# Side-chain changes at a nanobody interface with a Linum tenue SHSP domain

A surface that mixes acidic side chains, exposed backbone and small nonpolar patches poses a problem of chemical matching: a binder must cover the nonpolar parts without stranding polar groups that would otherwise bond to water. Here the surface belongs to an SHSP domain-containing protein from Linum tenue, and the binder is a 113-residue nanobody. All structures and effects described are computed, and none has been confirmed by experiment.

Target sequence: MVFFPNGTTEAEFANILNRNRGAIALSGAASMQRIGSGIGQMNIGESDGFYIFRVSLPGVSGSDDSFSCVVDPTGMVEMQGVSTTGEQVVEKPPQVFFMETRNLCPPGPFSIKFRLPGPVLPYQLRSSFVDGMFEGIVRRNS

Starting nanobody: QVQLQESGGGLVQAGGSLRLSCAASGNISSIKQMGWYRQAPGKEREFVAAIYRGDITDYADSVKGRFTISRDNAKNTVYLQMNSLKPEDTAVYYCASNNGKYWGQGTQVTVSS

The predicted pose of the binder on its target:
């Protein structure tokens, strides 16, 4: 028996799949998000003296030499990396798969640029990259 | 990959001047920011100065008005002009890029009283 959050029953979930002709059925927290490329969606928050930003980067390695996150004193954030999730040809020897859909971020280099609500001290940026999410915490320059 | 090489360190008397250079090589197009940090013996590494795209600069309070960061994009090189040097400026100076993603090996600056 599969648990269906938000009160969705197994039968209701099956009906959702059937109405969508077997495409995608979402429930609970998943139904509250945008469908499509997940890369670059973000939340920005603040507390006394700090900003936090969290950026969705599925399929991006934070330890890869191609990834960087730079914050400047004005609060501009520039992120750069390489997407790997949207490959059209996937080799799993002895098989080769040709993707029938193109709903993931296309493969290749990307850049994301956004501005925090105000100026910051970039040398006090603390960051982590865990579970496909980049998180930065930076002191406001008050 | 990015490689950073510092040069221009040395011994100088208090009140003197020194110019540090940091040459970048490798994947230059990935560099969005370059800067300088320093570490005195027994102390934590501290921020000194940085230069960003659009020639936005930032300085630690302890060096404002005495140090100037600049760059030569044709040479992929960043400079730190250090004037009115004090004994407390004695440290190993490190070049860094992209808010500390890449680091140089460091160059010693010693200011004698």
């Amino acid at each position: 028996m599969v648990f269906f959050p938000n009160g969705t029953t197994e039968a209701e979930f099956a009906n959702i799949l059937n109405r969508n002709r077997g495409a995608i059925a979402l429930s609970g927290a998943a139904s509250m998000q945008r469908i499509g490329s997940g890369i670059g969606q973000m939340n920005i928050g603040e507390s006394d003296g700090f900003y936090i930003f969290r950026v969705s980067l599925p399929g991006v390695s934070g330890s890869d030499d191609s990834f960087s996150c730079v914050v400047d004193p004005t609060g501009m954030v520039e992120m750069q990396g390489v997407s790997t999730t949207g490959e059209q040809v996937v080799e799993k020897p002895p098989q080769v798969f040709f993707m029938e859909t193109r709903n993931l971020c296309p493969p290749g280099p990307f850049s994301i640029k956004f501005r925090l609500p105000g100026p910051v001290l970039p040398y006090q940026l603390r960051s982590s990259f865990v579970d496909g999410m980049f998180e930065g915490i930076v002191r406001r320059n008050s | 990959q990015v490689q950073l090489q510092e040069s221009g360190g040395g011994l100088v008397q208090a009140g003197g001047s020194l110019r540090l250079s940091c040459a970048a090589s490798g994947n230059i197009s990935s560099i969005k920011q370059m800067g300088w940090y320093r570490q005195a013996p027994g102390k934590e590494r501290e921020f000194v100065a940085a230069i960003y795209r659009g020639d936005i600069t930032d300085y630690a309070d302890s060096v404002k008005g005495r140090f100037t960061i600049s760059r030569d994009n044709a040479k992929n090189t960043v400079y730190l002009q250090m004037n009115s040097l004090k004994p407390e400026d004695t440290a190993v100076y490190y070049c860094a890029s992209n808010n500390g993603k890449y680091w140089g090996q460091g160059t010693q600056v010693t200011v004698s009283s």

Numbering runs sequentially along each chain and follows no antibody scheme. The site comprises target strand residues, including Ser68, Val70, Asp72, Glu78 and Gln80, and loop residues, including Asp65, Pro73, Pro122 and Tyr123. Each round mutates the current lead, initially the starting nanobody.

## The strand face and the proline patch

Round 1 changes binder lysine 32 to isoleucine, isoleucine 56 to phenylalanine and aspartate 58 to phenylalanine. Lys32, in CDR1, lies against target Val70, forms a salt bridge with Glu78 and hydrogen bonds to Gln80, while the two CDR2 residues touch Pro73. Set against the current lead, the variant is predicted to bind less well. The pose shifts, Ile32 retains only packing, and Phe56 finds no lasting contact, although Phe58 still meets Pro73. Losing the charge pair plausibly contributes, but the mutations cannot be separated.

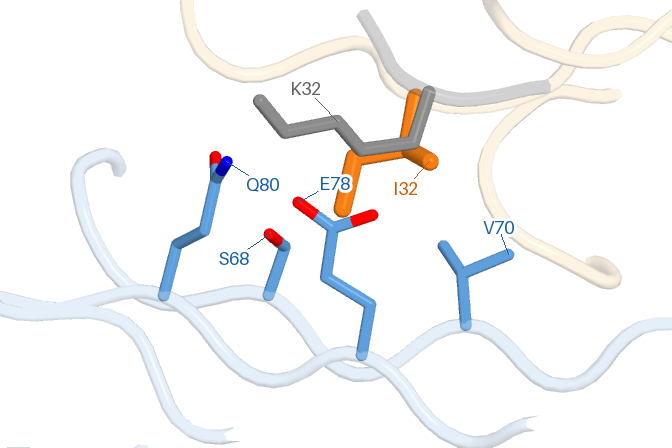
Binder lysine 32 to isoleucine near target Val70, Glu78 and Gln80, with the old side chain gray, the new one orange and target residues blue. In every panel, a dashed line is a polar contact in that particular model; a bond that most other predictions lack is treated as absent in the text.

Round 2 changes binder glutamine 33, a CDR1 residue that grazes target Val70, to valine. The predicted verdict is an impaired binder. Val33 also only grazes Val70, and binder Asn99 loses its packing there. The branched side chain may disturb its neighbours without adding useful contact.

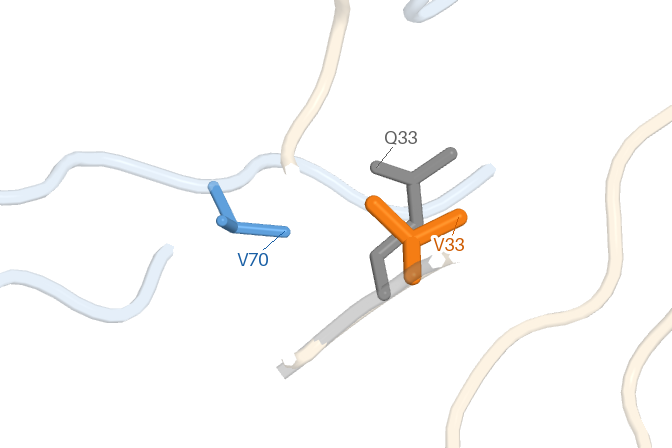
Binder glutamine 33 to valine, with target Val70.

Round 3 changes binder tyrosine 52 to phenylalanine and aspartate 58 to tyrosine. In CDR2, Tyr52 rests on target Asp72, Pro73 and Pro122, and Asp58 on Pro73. The modelled consequence is that binding worsens sharply. No reliable pose emerges, so contacts cannot explain the loss.

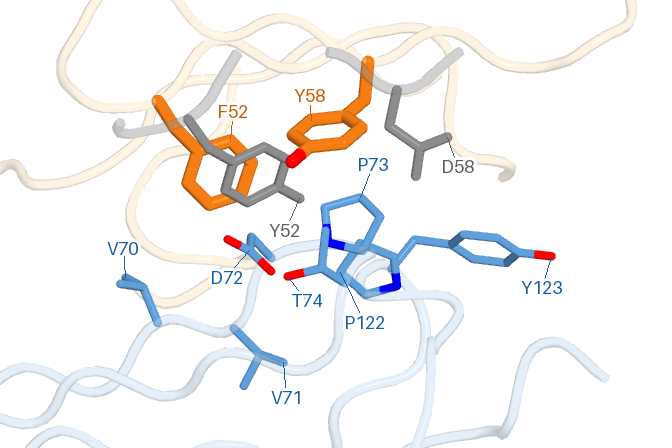
Binder tyrosine 52 to phenylalanine and aspartate 58 to tyrosine, with target Asp72, Pro73, Pro122 and Tyr123.

Round 4 changes binder arginine 53, which forms a salt bridge from CDR2 to target Glu78, to histidine. Computationally, the variant binds comparably to the current lead, which is retained. His53 makes no persistent contact. The bridge therefore seems dispensable, perhaps because binder Lys32 already pairs with the same carboxylate.

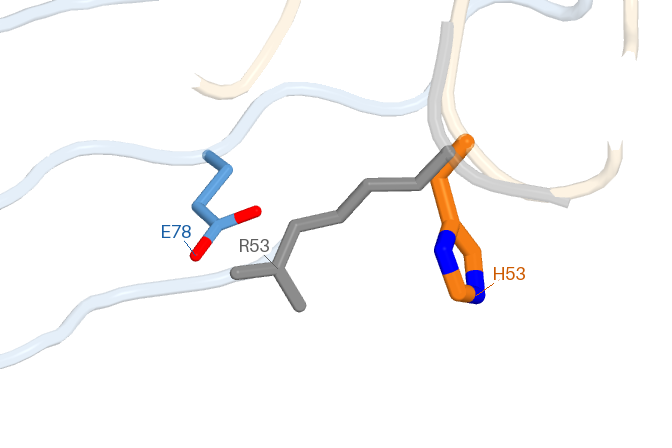
Binder arginine 53 to histidine, with target Glu78.

Round 5 changes binder asparagine 98, a CDR3 residue packed against target Val70, to serine. Predicted affinity is reduced. Ser98 hardly reaches Val70, suggesting that the shorter side chain leaves this nonpolar spot less well covered.

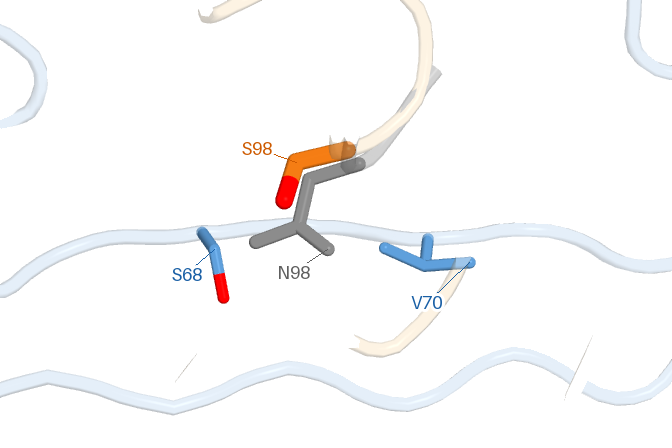
Binder asparagine 98 to serine, with target Ser68 and Val70.

Round 6 changes binder tyrosine 52 to leucine, replacing the ring that lies over target Asp72, Pro73 and Pro122. Taken alone, this mutation is expected to make binding far weaker. The complex has no dependable pose. Aromatic faces stack well on proline, and a branched aliphatic group may be a poor substitute.

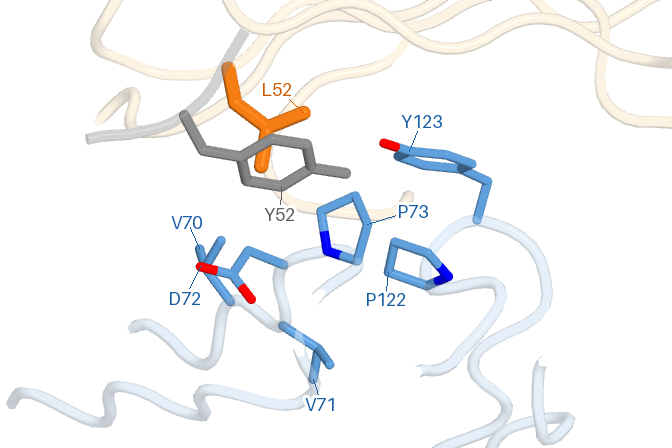
Binder tyrosine 52 to leucine, with target Asp72, Pro73 and Pro122.

Round 7 changes binder lysine 32 to tyrosine and asparagine 99 to tryptophan. Lys32 engages target Val70, Glu78 and Gln80, while Asn99, in CDR3, touches Val70 and hydrogen bonds to the Val71 backbone. Beside the current lead, the variant's predicted binding is far inferior. Its placement is uncertain, so crowding and lost polar bonds are only possible explanations.

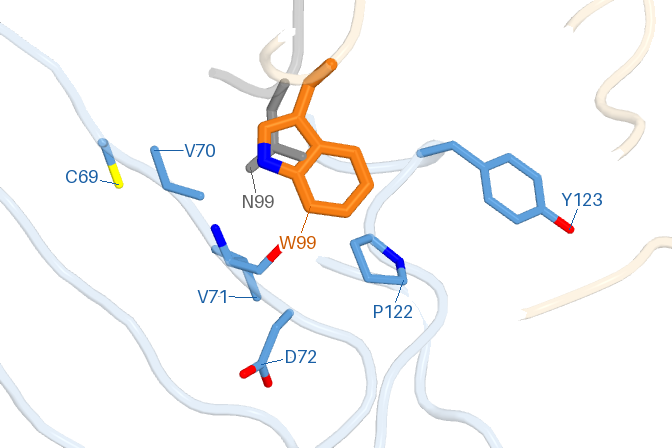
Binder asparagine 99 to tryptophan, with target Val70, Val71 and Tyr123.

Round 8 changes binder serine 29 to arginine, serine 30 to threonine and tyrosine 52 to phenylalanine. In CDR1, Ser29 has no stable contact and Ser30 brushes target Gln80; Tyr52 covers Asp72 and the prolines. The computed result is a poorer binder. Neither new CDR1 residue engages the target, while Phe52 keeps the ring's contacts and adds Val70. These changes offer no clear cause.

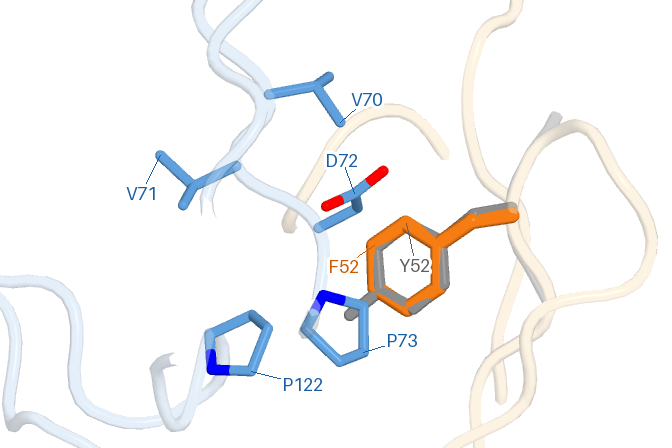
Binder tyrosine 52 to phenylalanine, with target Val70, Asp72, Pro73 and Pro122.

## CDR3 and CDR2 between the acidic loop and Tyr123

Round 9 changes binder asparagine 98 to aspartate and tyrosine 102 to alanine. Asn98 packs against target Val70, and Tyr102, in CDR3, lies against Asp65 and hydrogen bonds to its side chain and backbone. Predicted binding holds, and the lead stays unchanged. Asp98 still covers Val70, but Ala102 loses contact and the pose moves, detaching binder Asn99 from Val70 and Val71. New contacts, from binder Lys32 to target Ser68 and binder Arg53 to Glu78, may compensate.

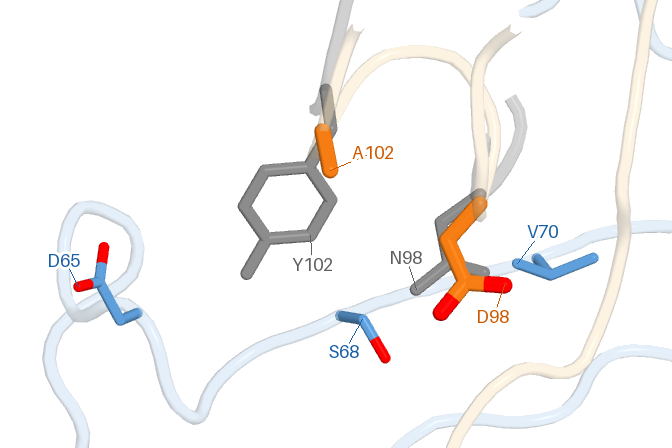
Binder asparagine 98 to aspartate and tyrosine 102 to alanine, with target Asp65, Ser68 and Val70.

Round 10 changes binder arginine 53 to asparagine and asparagine 99 to glutamine. Arg53 pairs with target Glu78, and Asn99 contacts Val70 and the Val71 backbone. In the calculation, this variant binds better and becomes the current lead. Asn53 scarcely touches Glu78, while Gln99 preserves its predecessor's interactions. The binder's Ser30 backbone gains a hydrogen bond to target Gln80, and binder Asn98 now reaches Ser68. The longer amide may let the loops settle better, though neither mutation is tested alone.

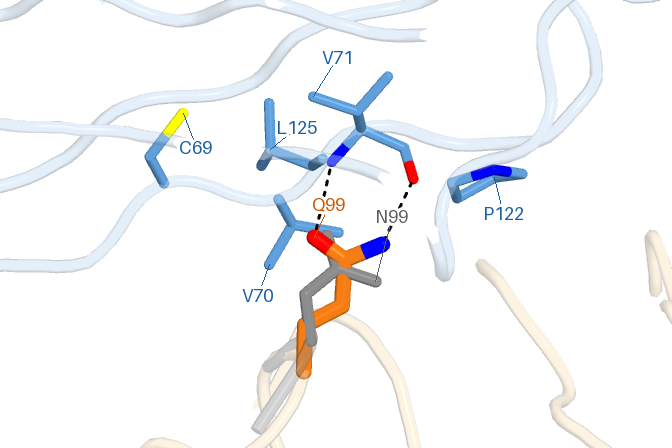
Binder asparagine 99 to glutamine, with target Val70, Val71 and Pro122.

Round 11 changes binder tyrosine 52 to phenylalanine, aspartate 58 to tyrosine and tyrosine 102 to histidine. In the current lead, Tyr52 spans target Val70, Asp72 and the prolines, Asp58 touches Pro73, and Tyr102 bonds to the Asp65 backbone. Predicted affinity improves, and all three mutations carry forward. Phe52 keeps its packing, Tyr58 extends across Pro73, Pro122 and Tyr123, and His102 hydrogen bonds to the Asp65 side chain. Binder Gln33 and Ala50 also engage Tyr123, and binder Asn98 bonds to Ser68.

Broader coverage of the target's rings is a plausible reason. However, the same CDR2 pair fares badly in round 3, so its effect apparently depends on the residues at binder positions 53, 99 or 102.

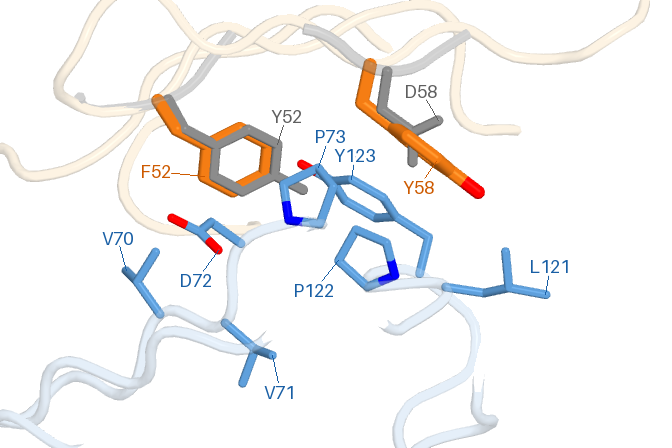
Binder tyrosine 52 to phenylalanine and aspartate 58 to tyrosine, with target Val70, Pro73, Pro122 and Tyr123.

## The proline patch, Tyr123 and the CDR1 flank

Round 12 changes binder phenylalanine 52 to glutamine and tyrosine 58 to leucine. Together, the old rings cover target Val70, Asp72, Pro73, Pro122 and Tyr123. The variant is expected to bind much less tightly than the current lead. Gln52 makes only glancing contact, Leu58 leaves Pro73, and the pose shifts, breaking the salt bridge from binder Lys32 to target Glu78. The rings may therefore help orient the whole nanobody.

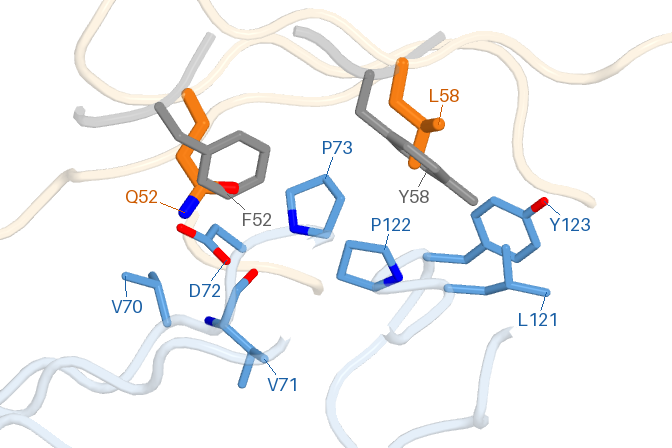
Binder phenylalanine 52 to glutamine and tyrosine 58 to leucine, with target Pro73, Pro122 and Tyr123.

Round 13 changes binder serine 30 to threonine, glutamine 33 to phenylalanine and phenylalanine 52 to leucine. Ser30 bonds through its backbone to target Gln80, Gln33 touches Val70 and bonds to Tyr123, and Phe52 covers the prolines. Compared with the current lead, modelled binding is far inferior. No trustworthy pose results. Leu52 is a suspect given round 6, but the other mutations may contribute.

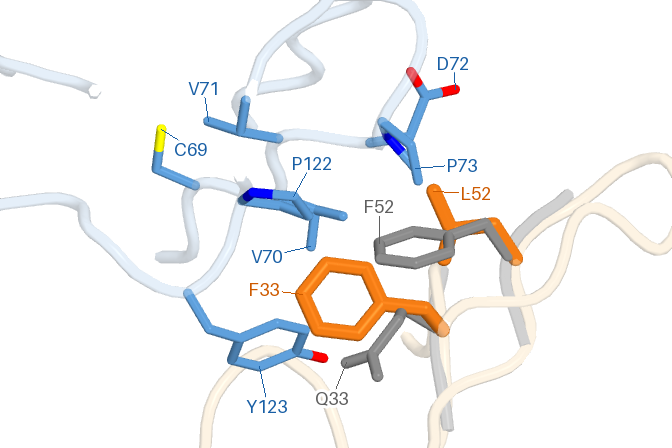
Binder phenylalanine 52 to leucine and glutamine 33 to phenylalanine, laid onto the earlier design's pose, with target Val70, Pro73 and Tyr123.

Round 14 changes binder alanine 50 to glycine and tyrosine 58 to leucine. Both CDR2 residues touch target Tyr123, and Tyr58 also covers the prolines. The predicted verdict is a weaker binder. Leu58 reaches the same target residues, but Gly50 and binder Gln99 lose contact with Tyr123. Smaller side chains probably leave that ring less snugly enclosed.

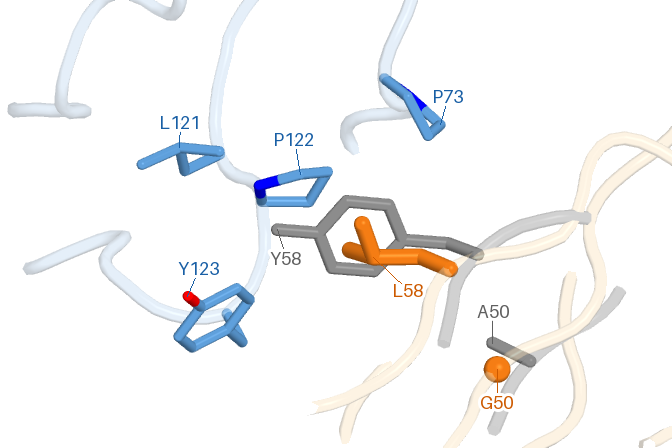
Binder tyrosine 58 to leucine and alanine 50 to glycine, with target Pro73, Pro122 and Tyr123.

Round 15 changes binder phenylalanine 52 to histidine and tyrosine 58 to arginine, again replacing the rings over target Pro73 and Pro122. As a consequence, computed binding worsens greatly. The pose is unresolved, but these more polar groups may suit the largely nonpolar patch poorly.

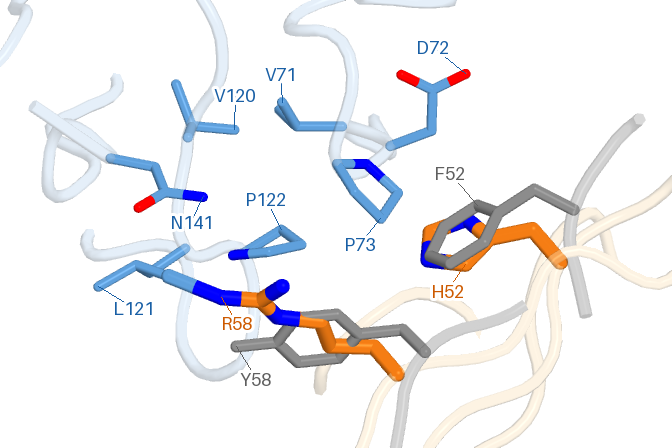
Binder phenylalanine 52 to histidine and tyrosine 58 to arginine, with target Asp72, Pro73 and Pro122.

Round 16 changes only binder tyrosine 58, which spans target Pro73, Pro122 and Tyr123, to arginine. Computationally, the variant binds much less favorably than the current lead. Arg58 retains only Pro73, and across the interface binder Lys32 loses target Glu78 and the binder's Ser30 backbone loses Gln80. A flexible, charged chain seems unable to replace the ring's broad packing.

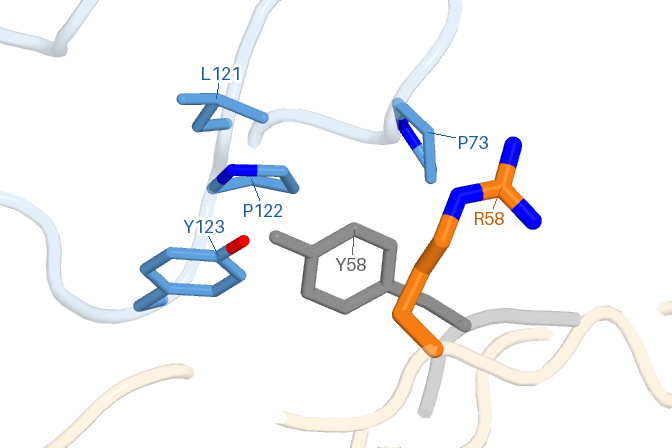
Binder tyrosine 58 to arginine, with target Pro73, Pro122 and Tyr123.

Round 17 changes binder serine 30 to arginine and phenylalanine 52 to leucine. Ser30 makes its backbone bond to target Gln80, and Phe52 covers Val70, Asp72 and the prolines. Predicted affinity falls steeply. In a shifted pose, Arg30 bonds to the target's Ser66 backbone and touches Ser68 and Gln80, but Leu52 keeps only Asp72 and binder Lys32 loses its salt bridge. The added contacts apparently cannot offset these losses.

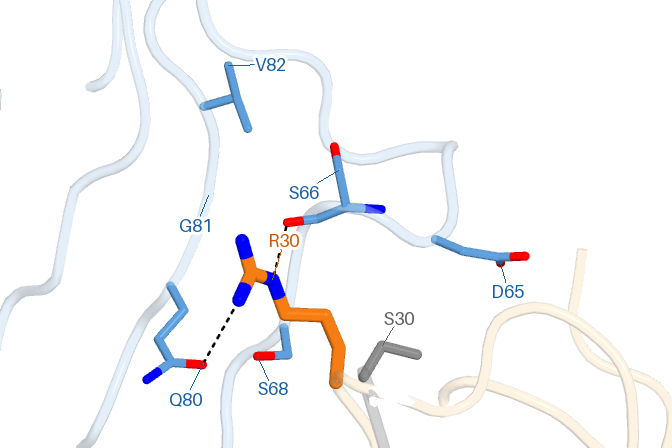
Binder serine 30 to arginine, with the old binder laid onto the new pose, near target Ser66, Ser68 and Gln80.

Round 18 changes binder glutamine 33, which touches target Val70 and hydrogen bonds to Tyr123, to glutamate. On its own, this mutation is predicted to tighten binding, and it carries forward. Glu33 keeps the Tyr123 bond but no longer packs on Val70, and some other contacts lapse, including that of binder Phe52 with target Pro122. A carboxylate may accept the tyrosine's hydrogen bond more strongly than an amide does, although the contacts alone do not explain the gain.

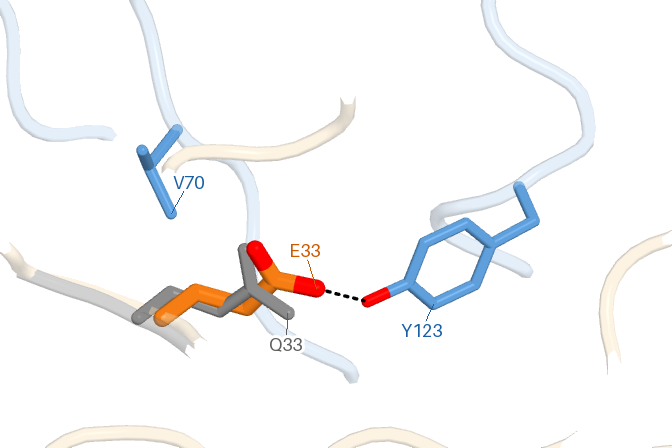
Binder glutamine 33 to glutamate, with target Val70 and Tyr123.

## The complete interface

The round 18 variant is the best design overall, with a confidently modelled interface and far better predicted binding than the start. Its new residues are Glu33, Phe52, Asn53, Tyr58, Gln99 and His102.

Final nanobody: QVQLQESGGGLVQAGGSLRLSCAASGNISSIKEMGWYRQAPGKEREFVAAIFNGDITYYADSVKGRFTISRDNAKNTVYLQMNSLKPEDTAVYYCASNQGKHWGQGTQVTVSS

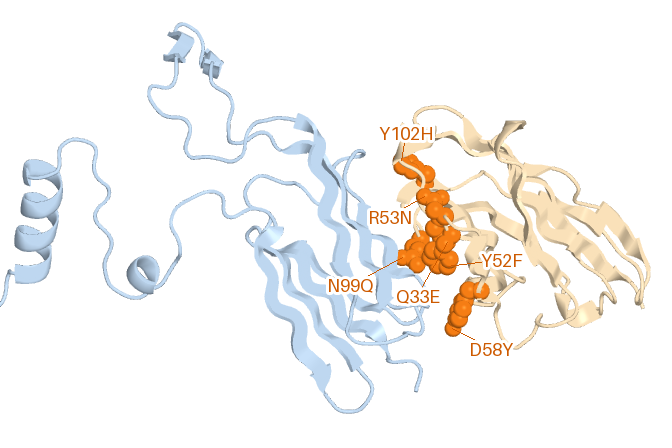
The final complex, with the target pale blue, the binder pale orange and side chains that differ from the start as orange spheres.

The predictions favor aromatic rings at binder positions 52 and 58, covering target Val70, Pro73, Pro122 and Tyr123, provided the rest of the interface suits them. Around Tyr123, they favor a carboxylate at position 33 for hydrogen bonding, with packing from binder Ala50, Gln99 and the framework residues Tyr37 and Phe47.

Along the strands, the preferred arrangement keeps binder Lys32 paired with target Glu78 and places amides at 98 and 99, which cover Val70 while bonding to Ser68 and the Val71 backbone. Binder Lys101 and His102 supply hydrogen bonds to the loop around target Asp65, though position 102 appears tolerant, and position 53 needs no positive charge.

The predictions disfavor leucine at binder position 52, arginine at 58, valine at 33 and serine at 98. With less certainty, because the mutations come in groups, they also argue against polar residues at 52, glycine at 50, tryptophan at 99 and removing the charge at 32.